Q: The target is a RidA family protein from Burkholderiales.

Target sequence: MGNLICSSGIGGKDPADGQLPPDAASQARLAFDNMERLLEAGGATLADVAKLTVYAKDNSVRQAINTEWLRCFPDAADRPARHILIQDLQHGMWLQLEFIALIQKAG

Starting nanobody, numbered sequentially along the chain, as is the target: QVQLQESGGGLVQPGGSLRLSCAASGSISSLNSMGWYRQPPGKQREWVATIYNDGTTHYADSVKGRFAISRDNAKNTVYLQMNDLKPEDTAVYYCNAVAGLSQSWGQGTQVTVSS

Co-folded model of the target and the binder:
């Protein structure tokens, strides 16, 4: 077991009810929140993310992706690598995240 | 370039309410969203609420149900209505605006919740 965490696809489902909101902004917020929850479950934080891949339905969700990206990674000097790709996604999905994180402990 | 001017902070007792305002000017046609962050004493700045161009709103779990973000498009002003304030809500509150990958910040307004 290394200190490396690789995620599968992370969508914008609300964890409280398992539902996918119809709008892109709500899905983007939830996807980034779900990423944070997965990181915490693995003993990591957003600061440990090295690379984020975003699969977007089309460019219309890019504004929401950018807003949530800046919320989660506010320090320009500490941001992960980011790559946004346009993809055919499953019914109702606006975006899906994948990350690679490396847990780096002080010391 | 977007300029942000905040107002409405102050001292309030627990359980009280305040309404913060943030007026935006400049190159506002390209904004993705506006929002509020806060920095509690001795802590990192943390996200509070966001409002997107389409009116969709999001809140941090710690304020959901107590705070409401809204926008007056005619005035290019975003509001944060803060109800049922608690001592842990004490912080400097910053208005934020996002255009593409660019961010603009206000100067901050102090909110203090104390008996």
């Amino acid at each position: 077991m290394g200190n490396l965490i690789c995620s599968s696809g992370i969508g914008g489902k609300d964890p409280a009810d398992g539902q996918l909101p119809p709008d892109a902004a709500s899905q983007a917020r939830l996807a980034f929140d779900n990423m944070e929850r997965l990181l915490e479950a693995g003993g990591a934080t957003l600061a440990d993310v090295a690379k984020l891949t975003v699969y977007a339905k089309d460019n219309s969700v890019r504004q929401a992706i950018n807003t949530e990206w800046l919320r989660c990674f506010p320090d320009a000097a500490d941001r992960p690598a980011r790559h946004i790709l346009i993809q055919d996604l499953q019914h109702g999905m606006w975006l899906q995240l994948e990350f690679i994180a490396l847990i780096q402990k002080a010391g | 370039q977007v300029q942000l001017q905040e107002s409405g902070g102050g001292l309030v007792q627990p359980g009280g309410s305040l309404r913060l305002s943030c007026a935006a000017s400049g190159s506002i046609s390209s904004l993705n969203s506006m929002g509020w962050y806060r920095q509690p004493p001795g802590k990192q700045r943390e996200w509070v609420a966001t409002i997107y161009n389409d009116g969709t709103t999001h809140y941090a779990d710690s304020v959901k149900g107590r705070f409401a973000i809204s926008r007056d498009n005619a005035k290019n002003t975003v509001y944060l209505q803060m109800n049922d304030l608690k001592p842990e809500d004490t912080a400097v509150y910053y208005c934020n605006a996002v255009a593409g990958l660019s961010q603009s910040w206000g100067q901050g307004t102090q909110v203090t919740v104390s008996s």

A: Every structure and binding outcome here is predicted, and none is measured.

Q: With isoleucine in place of the binder's Leu31 and phenylalanine in place of Asn32, does the mutant lose or gain affinity?

A: It gains predicted affinity and becomes the baseline for further substitutions. Asn32 touches target Gln63 and hydrogen-bonds to its backbone, whereas Phe32 lies against both Gln63 and Ala64. The ring may cover this helix better. Residue 31 makes no lasting contact either way, though the two substitutions are not separated here.

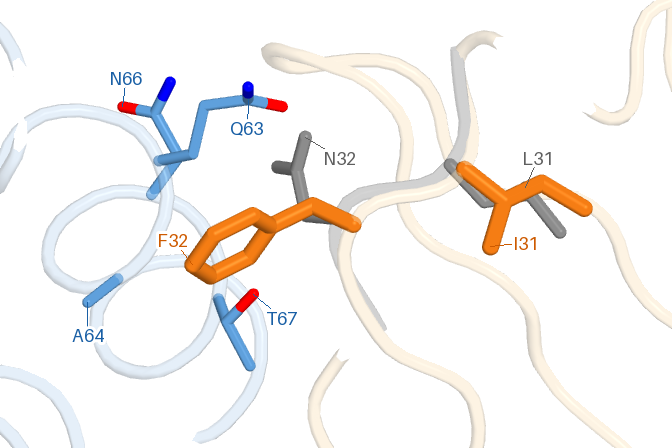
Phenylalanine in place of Asn32 and isoleucine in place of Leu31, with old side chains gray, new ones orange, and target Gln63, Ala64, Asn66 and Thr67 blue. Throughout, dashed lines are the polar contacts of just the one model drawn; only those that persist from model to model count as bonds in the text.

Q: Do aspartate in place of Phe32, leucine in place of Tyr52 and isoleucine in place of Gly100 favour binding or disfavour it?

A: They strongly disfavour it in the prediction, and no reliable pose emerges. In the baseline, Phe32 covers the helix, Tyr52 hydrogen-bonds to target Glu68, and Gly100's backbone bonds to target Asn66. Losing any of these could matter.

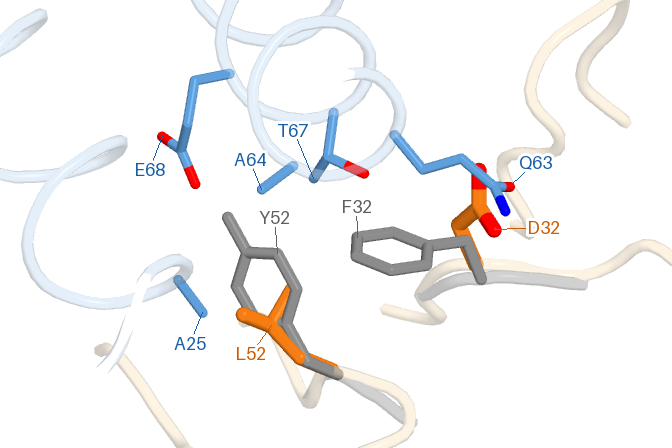
Leucine in place of Tyr52 and aspartate in place of Phe32, overlaid on the earlier pose near target Gln63, Thr67 and Glu68.

Q: Is binding gained or reduced with phenylalanine in place of Thr50 and prolines in place of Tyr52 and Thr56?

A: Predicted binding is greatly reduced, with no convincing placement. The mutant removes Tyr52's ring and hydroxyl, along with the threonine that touches target Ala25. Prolines may also distort the binder's CDR2 loop.

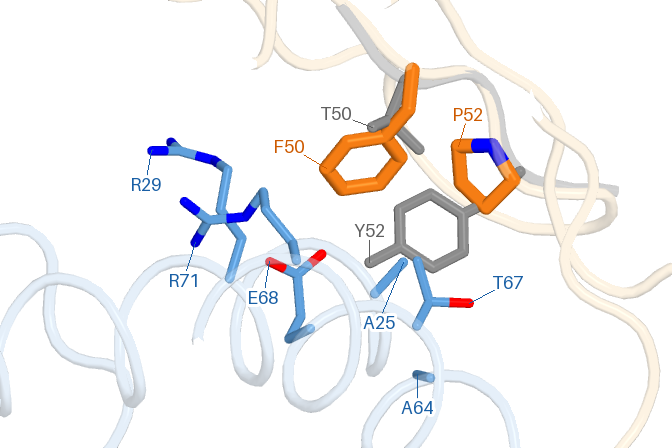
Proline in place of Tyr52 and phenylalanine in place of Thr50, overlaid on the earlier pose near target Ala25, Thr67 and Glu68.

Q: What are tyrosines in place of Phe32 and Asp54, plus alanine in place of Thr56, likely to do?

A: They are expected to enhance binding greatly, and all are carried forward. Where Asp54 has no stable partner, Tyr54 rests on target Ala25 and hydrogen-bonds to Arg29. Tyr32 meets target Gln63 and Thr67, while Ala56 leaves Ala25. Binder Tyr37 picks up target Arg71 and Pro74, though binder Ser33 loses target Thr67. The wider footprint may explain the gain.

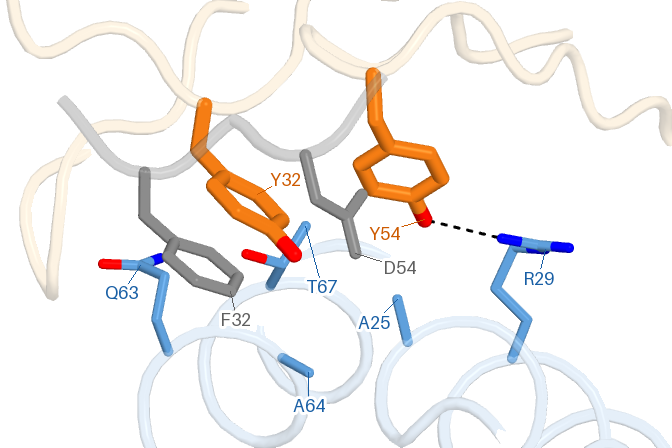
Tyrosines in place of Phe32 and Asp54, near target Ala25, Arg29, Gln63 and Thr67.

Q: Does affinity fall or rise with phenylalanine in place of Tyr32, aspartate in place of Leu101 and glutamate in place of Gln103?

A: Computed affinity rises, making this the baseline. Glu103 forms a salt bridge with target Arg79, Phe32 adds target Ala64, and binder Ser33 recovers Thr67. These gains apparently outweigh losses that include Leu101's packing against target Asn66 and Tyr54's bond to target Arg29.

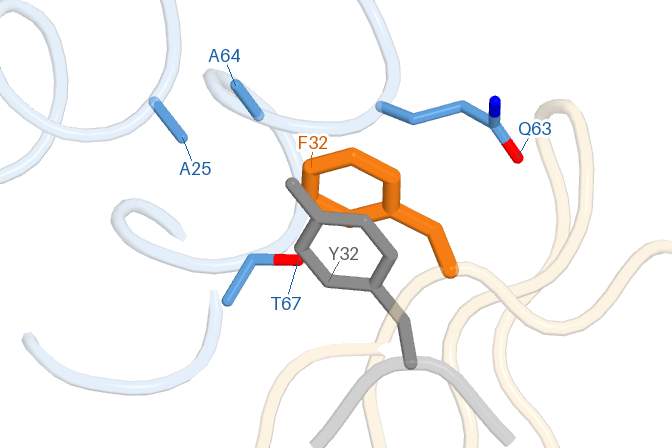
Phenylalanine in place of Tyr32, near target Gln63, Ala64 and Thr67.

Q: Does serine in place of Asn96 favour binding or disfavour it?

A: It favours modelled binding and is kept. Asn96 sits against target Leu70, which serine only grazes. Binder Glu103 now reaches that leucine, and binder Val98 meets target Asn66, so the smaller residue may let its CDR3 neighbours settle closer.

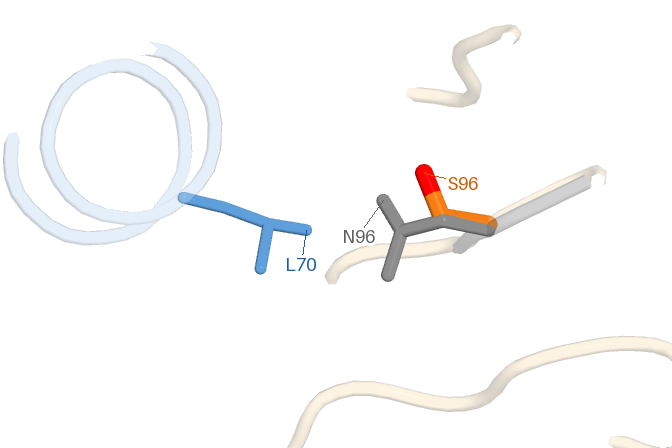
Serine in place of Asn96, beside target Leu70.

Q: Is binding gained or reduced with valine in place of Tyr52, leucine in place of Tyr54 and glutamate in place of Asp101?

A: It is sharply reduced in the prediction, so the baseline stands. No dependable pose shows why, but valine cannot reproduce Tyr52's hydrogen bond to target Glu68, and the rings covering target Thr67 and Ala25 are gone.

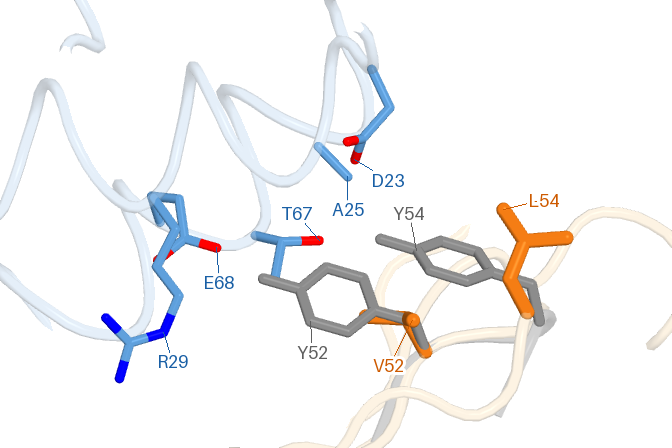
Valine in place of Tyr52 and leucine in place of Tyr54, overlaid on the earlier pose near target Ala25, Thr67 and Glu68.

Q: What is the likely effect of aspartate in place of Tyr54, leucine in place of Asp101 and arginine in place of Glu103?

A: Much weaker binding is expected, and the pose is uncertain. Arginine puts a positive charge where glutamate pairs with target Arg79, and the ring on target Ala25 disappears. Both may contribute.

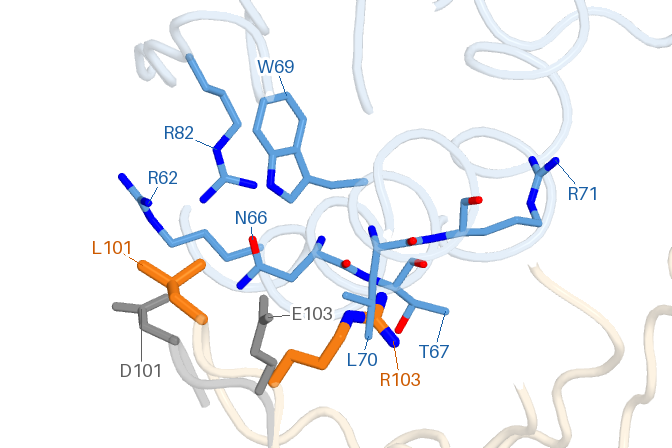
Arginine in place of Glu103 and leucine in place of Asp101, overlaid on the earlier pose near target Arg62, Asn66 and Leu70.

Q: With only leucine in place of Glu103, does the mutant lose or gain affinity?

A: It loses a great deal of predicted affinity. The salt bridge to target Arg79 vanishes and the binder shifts, with Leu103 touching target Pro74 instead of Leu70. Binder Ser33 loses Thr67, and new CDR2 contacts with target Arg29 do not appear to compensate. The charge pair may help position the binder.

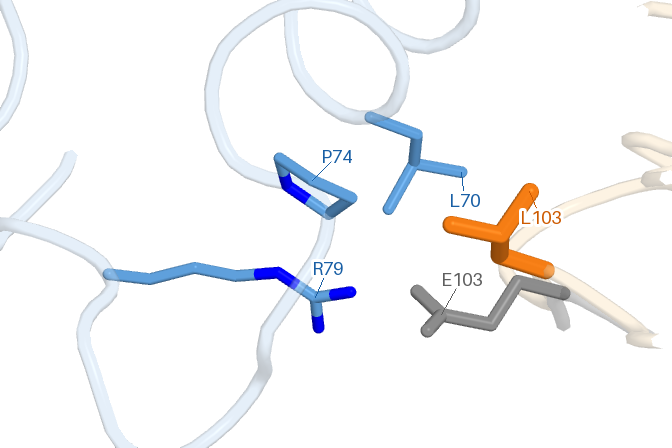
Leucine in place of Glu103, with the old binder overlaid on the new pose near target Leu70, Pro74 and Arg79.

Q: Does asparagine in place of Phe32 favour binding or disfavour it?

A: It heavily disfavours computed binding. Asn32 hydrogen-bonds to target Thr67 and the Gln63 backbone, but packs against neither Ala64 nor Thr67, and binder Gly100 loses its bond to Gln63. Broad aromatic coverage seems worth more here than those new hydrogen bonds.

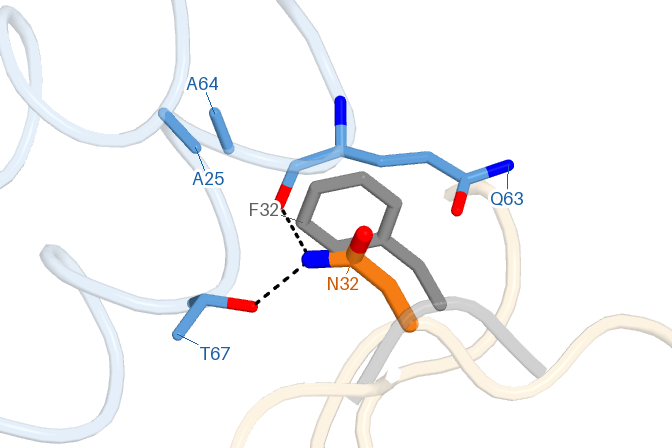
Asparagine in place of Phe32, near target Gln63, Ala64 and Thr67.

Q: Is binding gained or reduced with proline in place of Phe32?

A: Predicted binding is severely reduced. Proline keeps none of phenylalanine's contacts, and the binder moves, parting Tyr54 from target Ala25 and Glu103 from target Leu70. Its compact ring probably cannot reach across the helix surface.

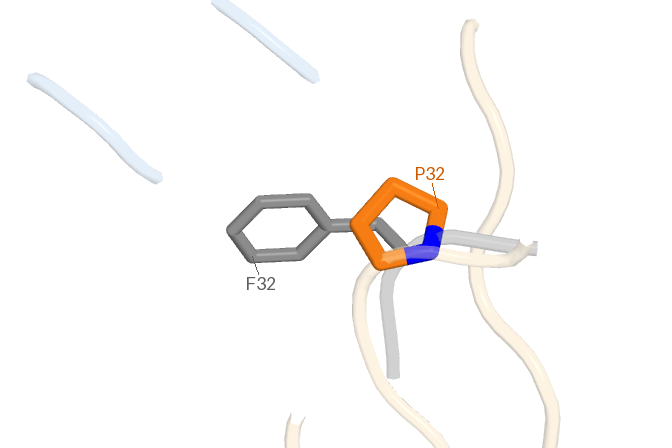
Proline in place of Phe32, with the old binder overlaid on the new pose.

Q: What are lysine in place of Ser30 and valine in place of Phe32 likely to do?

A: They are expected to diminish binding greatly. Residue 30 only brushes target Gln63 in either form, while Val32 keeps Gln63 but misses Ala64 and Thr67. Binder Gly100 also loses its bond to Gln63. Valine's short reach is a plausible cause, though lysine may contribute.

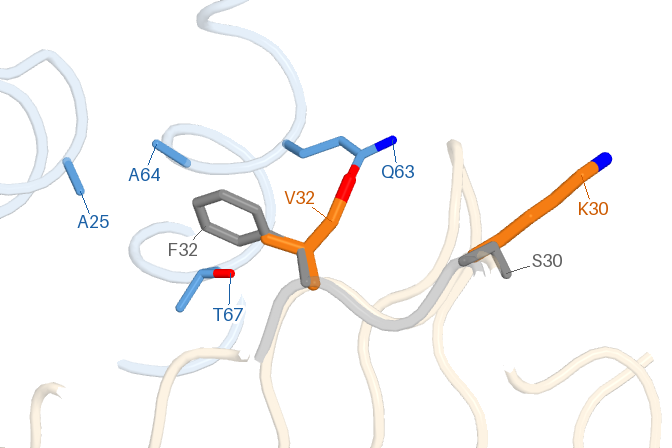
Valine in place of Phe32 and lysine in place of Ser30, near target Gln63, Ala64 and Thr67.

Q: Is affinity lost or gained with glutamine in place of Glu103?

A: Modelled affinity is lost, though less than with leucine. Glutamine retains the contact with target Leu70 but lacks the Arg79 salt bridge, and binder Gly100 loses its bond to target Asn66. The side chains are similar in shape, which suggests that the charge itself matters.

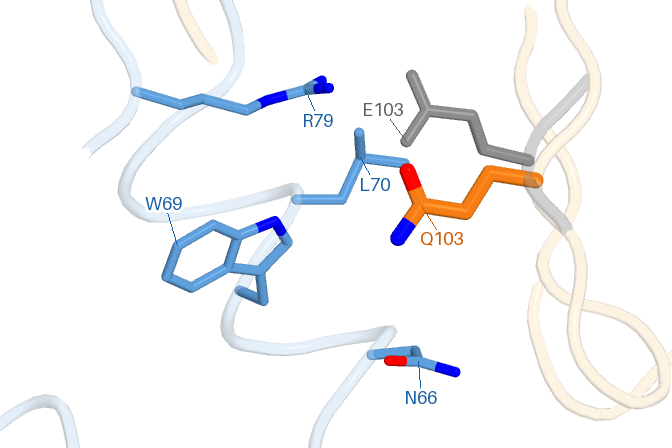
Glutamine in place of Glu103, near target Asn66, Leu70 and Arg79.

Q: Does tyrosine in place of His58 favour binding or disfavour it?

A: Neither, the prediction suggests, so histidine stays. Both rings lie against target Arg29, and only histidine hydrogen-bonds to it. That bond may add little, or the larger ring may make up for it.

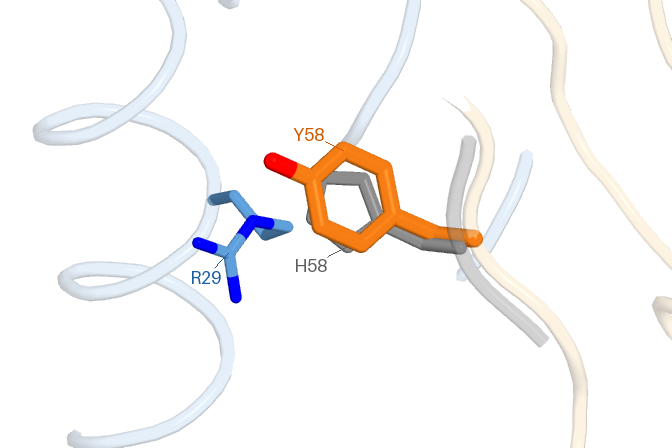
Tyrosine in place of His58, beside target Arg29.

Q: Is binding gained or reduced with isoleucine in place of Phe32, asparagine in place of Gly100 and valine in place of Glu103?

A: Computed binding drops steeply, leaving no trustworthy pose. The ring on the helix and the charge facing target Arg79 both go, as does the glycine whose backbone bonds to target Gln63 and Asn66. Their effects cannot be separated.

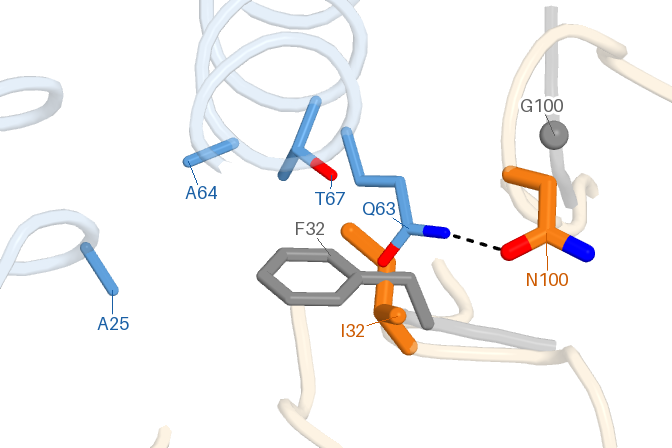
Isoleucine in place of Phe32 and asparagine in place of Gly100, near target Gln63, Ala64 and Thr67.

Q: What are tryptophan in place of Tyr54 and leucine in place of Gly100 likely to do?

A: They are predicted to weaken binding greatly, so neither is kept. Trp54 meets target Arg29 instead of Ala25. Leu100 lacks glycine's backbone bonds and only skims target Arg37, while binder Tyr37 loses target Arg71. The loop may need glycine's small size or flexibility, but tryptophan could share the blame.

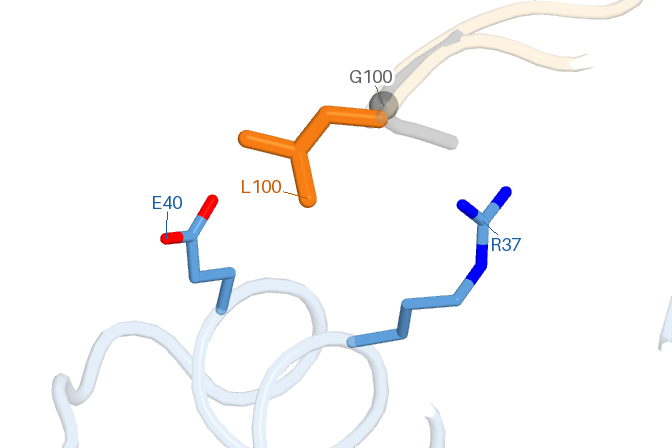
Leucine in place of Gly100, with the old binder overlaid on the new pose near target Arg37 and Glu40.

Q: Which design comes out best?

A: The baseline established with serine in place of Asn96, which also carries Ile31, Phe32, Tyr54, Ala56, Asp101 and Glu103. It is predicted to bind far better than the start, through a confidently modelled interface.

Its sequence: QVQLQESGGGLVQPGGSLRLSCAASGSISSIFSMGWYRQPPGKQREWVATIYNYGATHYADSVKGRFAISRDNAKNTVYLQMNDLKPEDTAVYYCSAVAGDSESWGQGTQVTVSS

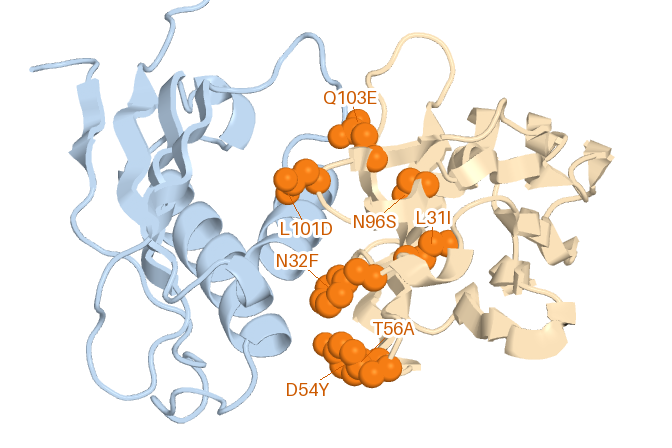
The whole final complex, with the target pale blue, the binder pale orange and side chains that differ from the start as orange spheres.

Q: What does this target want from a binder?

A: The predictions most clearly favour an aromatic ring at binder position 32, with phenylalanine spanning target Gln63, Ala64 and Thr67, and a negative glutamate at 103 pairing with target Arg79. They also prefer a small serine to asparagine at 96, beside target Leu70.

Support for binder Tyr52 bonding to target Glu68, Tyr54 on target Ala25 and Gly100 against the helix is less direct, since these change only in combinations. Histidine and tyrosine serve about equally at 58. Binder Ser33 holds target Thr67, and framework Tyr37, Trp47 and Trp105 cover the target patch around Leu70 and Arg71, though none of these four is varied.

The predictions argue against small residues or proline at 32 and against removing the negative charge at 103. More tentatively, they discourage stripping the rings from CDR2 or adding bulk at 100.